# Editing an antibody Fv against Mini-ribonuclease 3

The binder covered a largely helical surface of Mini-ribonuclease 3 from Cyanophyceae, where exposed hydrophobic side chains lay alongside polar and acidic residues and a loop near the C terminus. All structures and binding effects described here were computed, and none has been checked by experiment.

Target sequence: MTLSDTQLRSLSPLALAYIGDAVYELFVRSCYLVPPQRVQAYHRQVVSQVRAEQQAHYLELLRPHLTQAEEEITRRGRNAAPKRRQRAQPADYQQATALEALMGYLYLTDSQRLVEVLSYLPLNEEAP

Starting antibody Fv: VH: EVQLQESGPSLVKPSQTLSLTCSVTGDSNKNGLRSWIRKFPGNKLEYMGYILAPILTSYHPSLKSRISITRDTSKNQYYLQLNSVTTEDTATYYCASGALAVWGAGTTVTVSS VL: DIVLTQSPATLSVTPGDSVSLSCRASQSIKDKVHWYQQKSHESPRLLIKYTTTLESGIPSRFSGSGSGTDFTLSINSVETEDFGMYFCQQSSSSPQTFGGGTKLEIK

A model of the two together, with the target as the first chain:
Amino acid sequence: MTLSDTQLRSLSPLALAYIGDAVYELFVRSCYLVPPQRVQAYHRQVVSQVRAEQQAHYLELLRPHLTQAEEEITRRGRNAAPKRRQRAQPADYQQATALEALMGYLYLTDSQRLVEVLSYLPLNEEAP
Amino acid sequence: EVQLQESGPSLVKPSQTLSLTCSVTGDSNKNGLRSWIRKFPGNKLEYMGYILAPILTSYHPSLKSRISITRDTSKNQYYLQLNSVTTEDTATYYCASGALAVWGAGTTVTVSS
Amino acid sequence: DIVLTQSPATLSVTPGDSVSLSCRASQSIKDKVHWYQQKSHESPRLLIKYTTTLESGIPSRFSGSGSGTDFTLSINSVETEDFGMYFCQQSSSSPQTFGGGTKLEIK
């Protein structure tokens, strides 16, 4: 999908985060799809990767790899996050919204860069 | 430090299938981006395709009908299969990790009768 | 496919010279140009990503510039270890493509 600069600028950070949530979840689900598991175990692994605390952590891991334009998108997503949805950890929800806005932005503008950015995320457990 | 090593046959007959393995060490992210690139005689490089998770494969359009890139995360290995090879597929084949930041040593494959 | 045209095909220089290698794209690739070095009997080595960003461990005598369709890799004061092939690559559009290369050789 290719948007003009004008169309892209007309999209709110929350709209970017909305589509980015779907992009991120699709990626996470595909990472745990094979080998087949019981659906309860599959669900549990996916949930562990899509909750706000984990997304906030992943955004921090990504930060050294981000361009200036990508950092700006994360800042806009963080600033647009609904404050009243925050319970115990409002910073995590803001950072999760920032990650999702980044995913949505890249999905719409640069699919090769989206693939690269997703590749930095260590979704599998690495310890025994 | 991430290290990649290609393995497979050095000689394949026309019309057969070329099968190569990329073994990865030093990378704890077993779902990372993995690519195959080849270098033809005369120093021409071609990006053949990549795999990132089972649903995110992408192949060069000229190869799409005969290429397959797969992986086995339990072995941290990635595979190239190229069907119906001709002498024009003679090249040095590289696997690479990330956005081509780390490359394997390369393996030369000759397609000849 | 986006075609990358590198020039010159061969560049003969003396160590200590400063050089510029050209990469021209058939359409705008924004800043999505990456540069690789390949010495004889070695695999390619990433030098510069996204036009200007120097990869970790690469000497500061390498730099990149350009935008849109015209890109340059510059080497200030070429050293003997720098001789070899140089390739540009674009990641703006699928399929990703490489230039034909420039051979940097000793005069």

Numbering runs sequentially along each chain rather than following an antibody scheme. Binder residues are marked heavy or light, and all others belong to the target.

In the starting model, heavy CDR-H2 lay across F27, S30, C31, V34 and V115, while heavy CDR-H1 reached S119 and the loop beyond it. The light chain met D110, Q112 and E116. Each round was built on, and compared with, the best design up to that point, called the baseline.

## Round 1: heavy L52I

Heavy L52I left predicted binding essentially unchanged. Isoleucine at this CDR-H2 position rested against the same residues as leucine, F27, V115, L118 and S119, although heavy I55 lost its contact with S30. This mostly hydrophobic patch apparently accepted either branching pattern. The baseline kept its leucine.

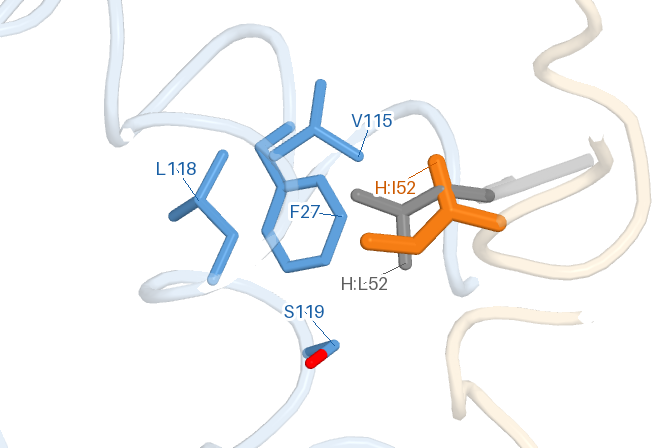
Heavy L52I beside target F27, V115, L118 and S119, with the old side chain in gray, the new one in orange and target residues in blue. In every panel, a dashed line is a polar contact in that particular model; the text counts only contacts that most of the models share.

## Round 2: light Y50L, S91Q and Q96S

With light Y50L, S91Q and Q96S together, predicted affinity fell. Light Y50 in CDR-L2 had hydrogen-bonded to E116, which a leucine side chain cannot do, and the replacement only grazed H65, T67 and R113. In CDR-L3, the short light S96 gave up the glutamine's hydrogen bond and close contact with Q112, while light position 91 stayed peripheral. Heavy L33 also came away from V115.

The lost hydrogen bonds were a plausible cause, though no edit was tested alone. None was kept.

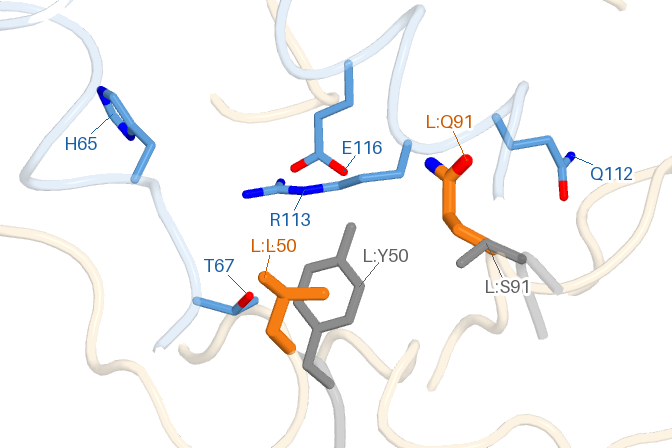
Light Y50L and S91Q with target H65, T67, Q112, R113 and E116.

## Round 3: heavy N31F, L33S and G98N

The combination of heavy N31F, L33S and G98N was predicted to bind more tightly. In CDR-H1, heavy N31 had touched only C31, whereas the phenylalanine spread over C31, Y32, L123 and N124, a largely nonpolar surface suited to an aromatic ring. Heavy S33 traded the leucine's contact with V115 for a hydrogen bond from its own backbone to S119. In CDR-H3, where glycine had made no lasting contact, heavy N98 lay against E116 and S119 and hydrogen-bonded to the E116 backbone.

Heavy S28 and K30 also picked up N124, while heavy L52 left S119. This round could not apportion the credit, and all three edits entered the baseline.

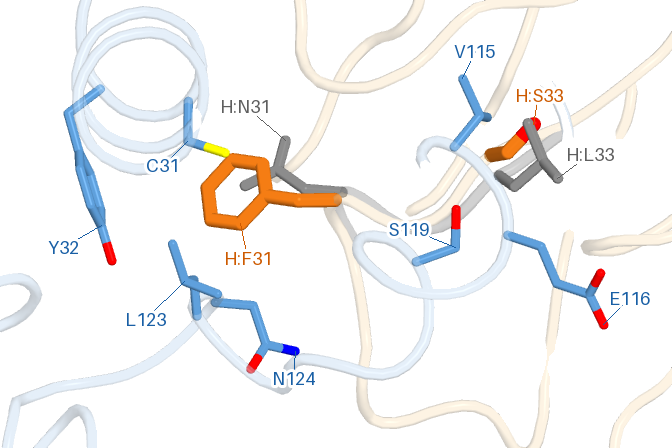
Heavy N31F and L33S with target C31, Y32, V115, E116, S119, L123 and N124.

## Round 4: heavy G32K

Computed binding went down with heavy G32K. The CDR-H1 glycine had only brushed S119, and lysine made fuller contact with it. Heavy L52, heavy L56 and light K32 gained contacts too, but heavy A53 and P54 both lost C31, and heavy K30 lost N124. A long side chain here may have disturbed the seating of the neighboring loops. Glycine stayed.

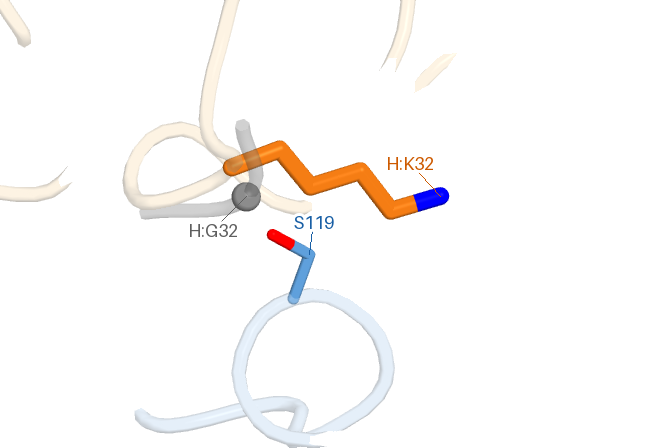
Heavy G32K next to target S119.

## Round 5: heavy N98G

Heavy N98G, a return to the starting residue, scored below the baseline. The hydrogen bond to the E116 backbone disappeared, along with the contacts with E116 and S119, and a new contact between light Y50 and R113 did not compensate. This reversal isolated one edit from round 3 and suggested that the asparagine contributed in its own right, probably by combining a close fit with a polar amide. It was retained.

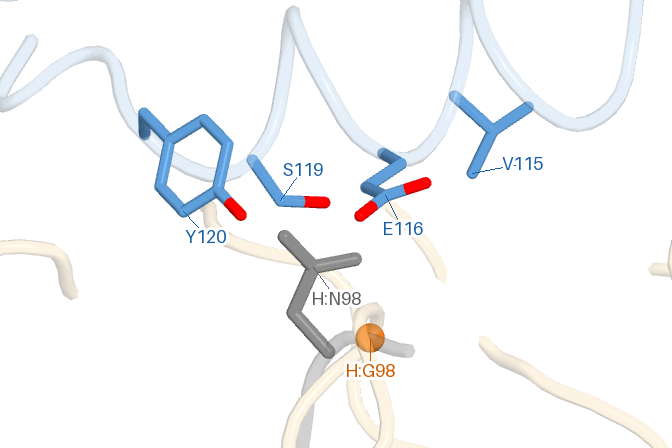
Heavy N98G with target V115, E116, S119 and Y120.

## Round 6: heavy A53P

Predicted affinity fell sharply with heavy A53P. The CDR-H2 alanine had nestled against F27, S30 and C31, but the proline variant could not be placed reliably on the target, so there were no new contacts to interpret. Proline restricts the backbone and removes its amide hydrogen, either of which might have upset the loop. The edit was discarded.

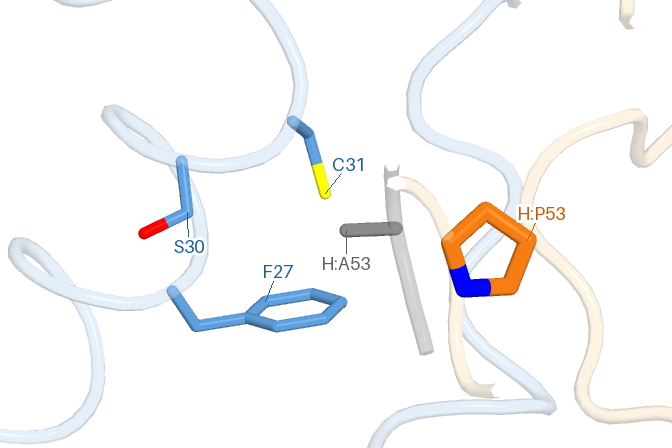
Heavy A53P with target F27, S30 and C31.

## Round 7: heavy N29Q

Heavy N29Q made predicted binding much weaker. The CDR-H1 asparagine had hydrogen-bonded to the backbone of S119 and L121 while touching P122. Glutamine bonded to the Y120 backbone instead and lay against Y120 and P122. Heavy S28 and K30 lost N124, although heavy L52 gained a contact with L118.

The amide was the same but sat one methylene farther out, which suggested that reach mattered where the target helix ran into its loop. Asparagine remained.

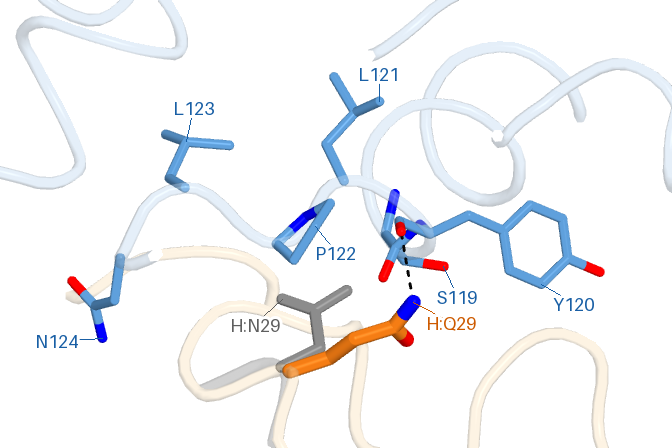
Heavy N29Q with the target stretch from S119 to N124.

## Round 8: heavy S28I

Computed binding went up with heavy S28I. The backbone of the CDR-H1 serine had hydrogen-bonded to N124, yet isoleucine made no persistent target contact, and heavy K30 lost N124 as well. The contacts did not explain the gain. Heavy I28 became part of the baseline.

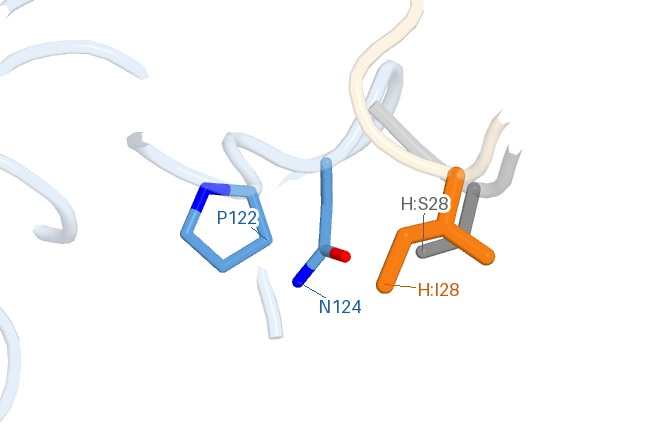
Heavy S28I near target P122 and N124.

## Round 9: heavy S33L, A53G and I55V

Together, heavy S33L, A53G and I55V were predicted to bind more weakly. Leucine at heavy 33 recovered V115 but lost the backbone hydrogen bond to S119. Without the alanine's methyl group, heavy G53 let go of F27 and S30 and only skimmed C31. Heavy V55 touched S30 as isoleucine had.

Heavy N98, though unedited, lost its hold on E116 and S119. These losses may have outweighed new contacts from heavy I28 to N124 and heavy L52 to S119, but no single edit could be blamed. The baseline stood.

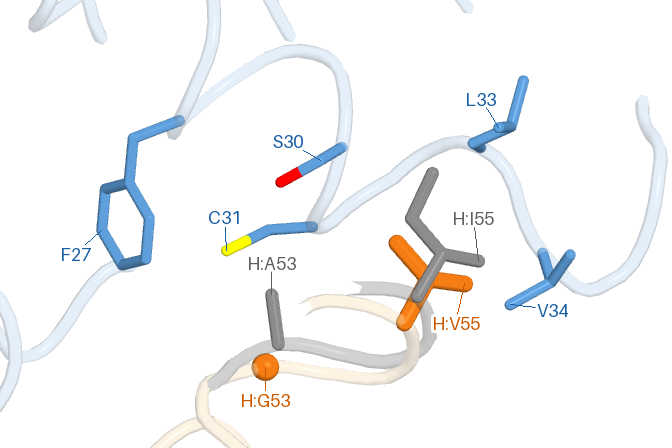
Heavy I55V and A53G with target F27, S30, C31, L33 and V34.

## Round 10: heavy I28W

Heavy I28W scored below the baseline. Neither isoleucine nor tryptophan held a stable contact with the target, so the interface again offered no explanation. Isoleucine had outscored both a small polar residue and a large aromatic one, which argued against a simple preference for bulk, and it was kept.

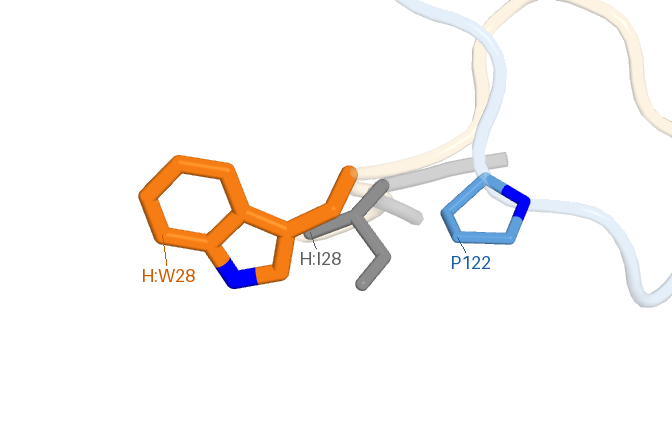
Heavy I28W near target P122.

## Round 11: heavy N29T, heavy A99L and light K49R

Predicted binding was weaker with heavy N29T, heavy A99L and light K49R. Threonine lay against Y120 and P122 but lacked the asparagine's hydrogen bonds, which in this baseline went to the backbone of S119 and Y120. Heavy L99 in CDR-H3 touched E116, as alanine had. In the framework, light K49 had only grazed Y120, whereas arginine formed a salt bridge with E116.

That charge pair did not rescue the combination, and all three edits were dropped. The result was consistent with a preference for asparagine at heavy 29, without isolating it.

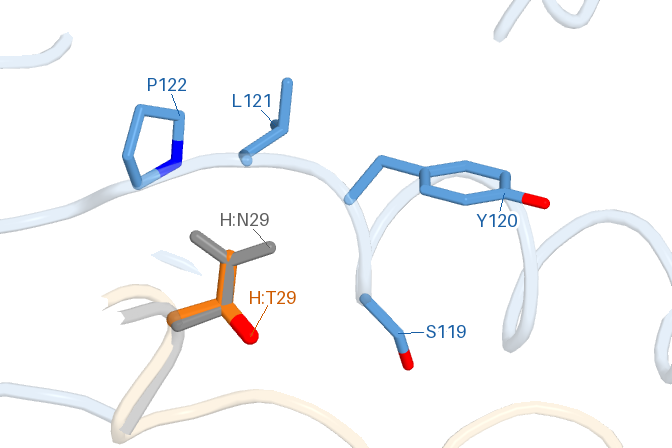
Heavy N29T with target S119, Y120, L121 and P122.

## Round 12: heavy F31V, heavy N98L and light S91A

Computed binding went down steeply with heavy F31V, heavy N98L and light S91A. Valine abandoned the ring's site on C31, Y32 and L123 and merely brushed S119. Heavy L98 touched V115 and E116 but had no amide to bond to the E116 backbone. Light position 91 remained marginal.

The binder shifted on the target, with heavy N29 losing its bond to S119 and heavy A53 leaving S30, while heavy L52 and I55 picked up S119 and V34. Removing the ring and the amide together may have loosened its placement. Nothing was carried forward.

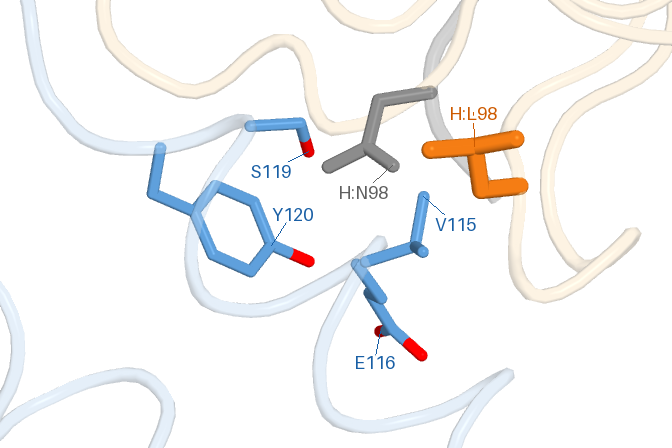
Heavy N98L with target V115, E116, S119 and Y120.

## Round 13: heavy F31L, G32V and N98S

The variant with heavy F31L, G32V and N98S scored far below the baseline. Leucine also failed to occupy the phenylalanine's site, making only glancing contact with S119. Heavy V32 lost even the glycine's faint touch on S119. Heavy S98, though polar, was apparently too short to replace asparagine and just skimmed E116 and S119.

The pose moved again, and heavy N29 and S33 both lost hydrogen bonds to S119, despite added contacts from heavy L52 and light K32. The individual effects could not be separated, and the baseline was unchanged.

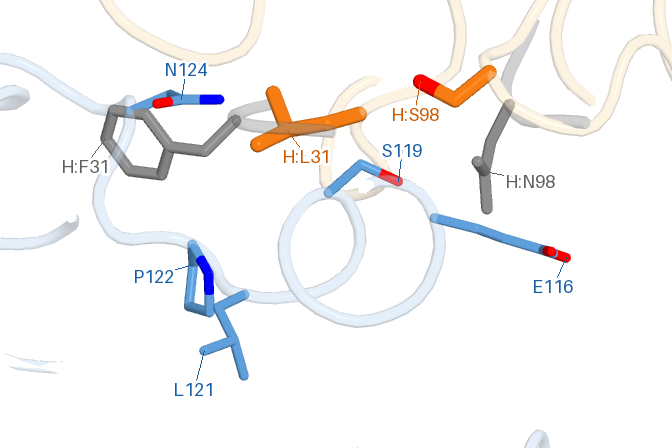
Heavy F31L and N98S with target E116, S119, L121, P122 and N124, the old binder laid onto the new pose.

## Round 14: heavy P54A

Predicted affinity rose with heavy P54A. The CDR-H2 proline had rested on C31 and V34. Alanine kept C31, gave up V34 and formed a backbone-to-backbone hydrogen bond with S30. Unlike proline, alanine has a backbone NH to donate, which probably allowed this pairing. The edit joined the baseline.

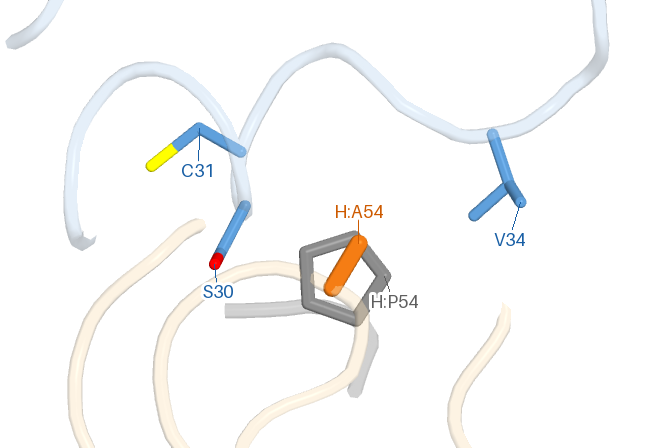
Heavy P54A with target S30, C31 and V34.

## What this target wants from a binder

The best design carried heavy S28I, N31F, L33S, P54A and G98N, with the light chain unchanged. It scored far above the starting Fv, and its interface was modeled with confidence.

Final antibody Fv: VH: EVQLQESGPSLVKPSQTLSLTCSVTGDINKFGSRSWIRKFPGNKLEYMGYILAAILTSYHPSLKSRISITRDTSKNQYYLQLNSVTTEDTATYYCASNALAVWGAGTTVTVSS VL: DIVLTQSPATLSVTPGDSVSLSCRASQSIKDKVHWYQQKSHESPRLLIKYTTTLESGIPSRFSGSGSGTDFTLSINSVETEDFGMYFCQQSSSSPQTFGGGTKLEIK

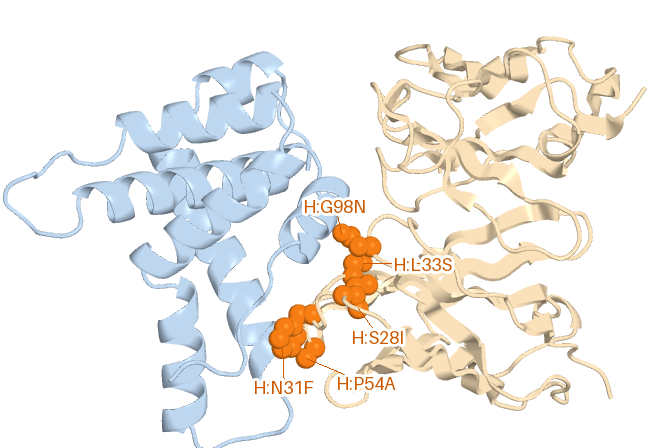
The final complex, with the target in pale blue, the binder in pale orange and side chains that differ from the start as orange spheres.

The predictions favored hydrogen bonds to the target's backbone: asparagine at heavy 29 for S119 and Y120, asparagine at heavy 98 for E116, and alanine at heavy 54 for S30. They also favored nonpolar side chains of fitting size, with alanine at heavy 53 against F27, S30 and C31, and leucine or isoleucine at heavy 52 over F27 and V115. Isoleucine was preferred at heavy 28 for reasons that remained unclear.

Phenylalanine at heavy 31, covering C31, Y32 and L123, and serine at heavy 33, beside S119, were supported only by combined edits. The same was true of light Y50 and Q96, which hydrogen-bonded to E116 and Q112. Light K32 formed a salt bridge with D110 but was never varied.

The predictions argued most strongly against proline at heavy 53, glutamine at heavy 29, and replacing heavy F31 and N98 together. They also disfavored lysine in place of heavy G32, tryptophan at heavy 28 and glycine at heavy 98.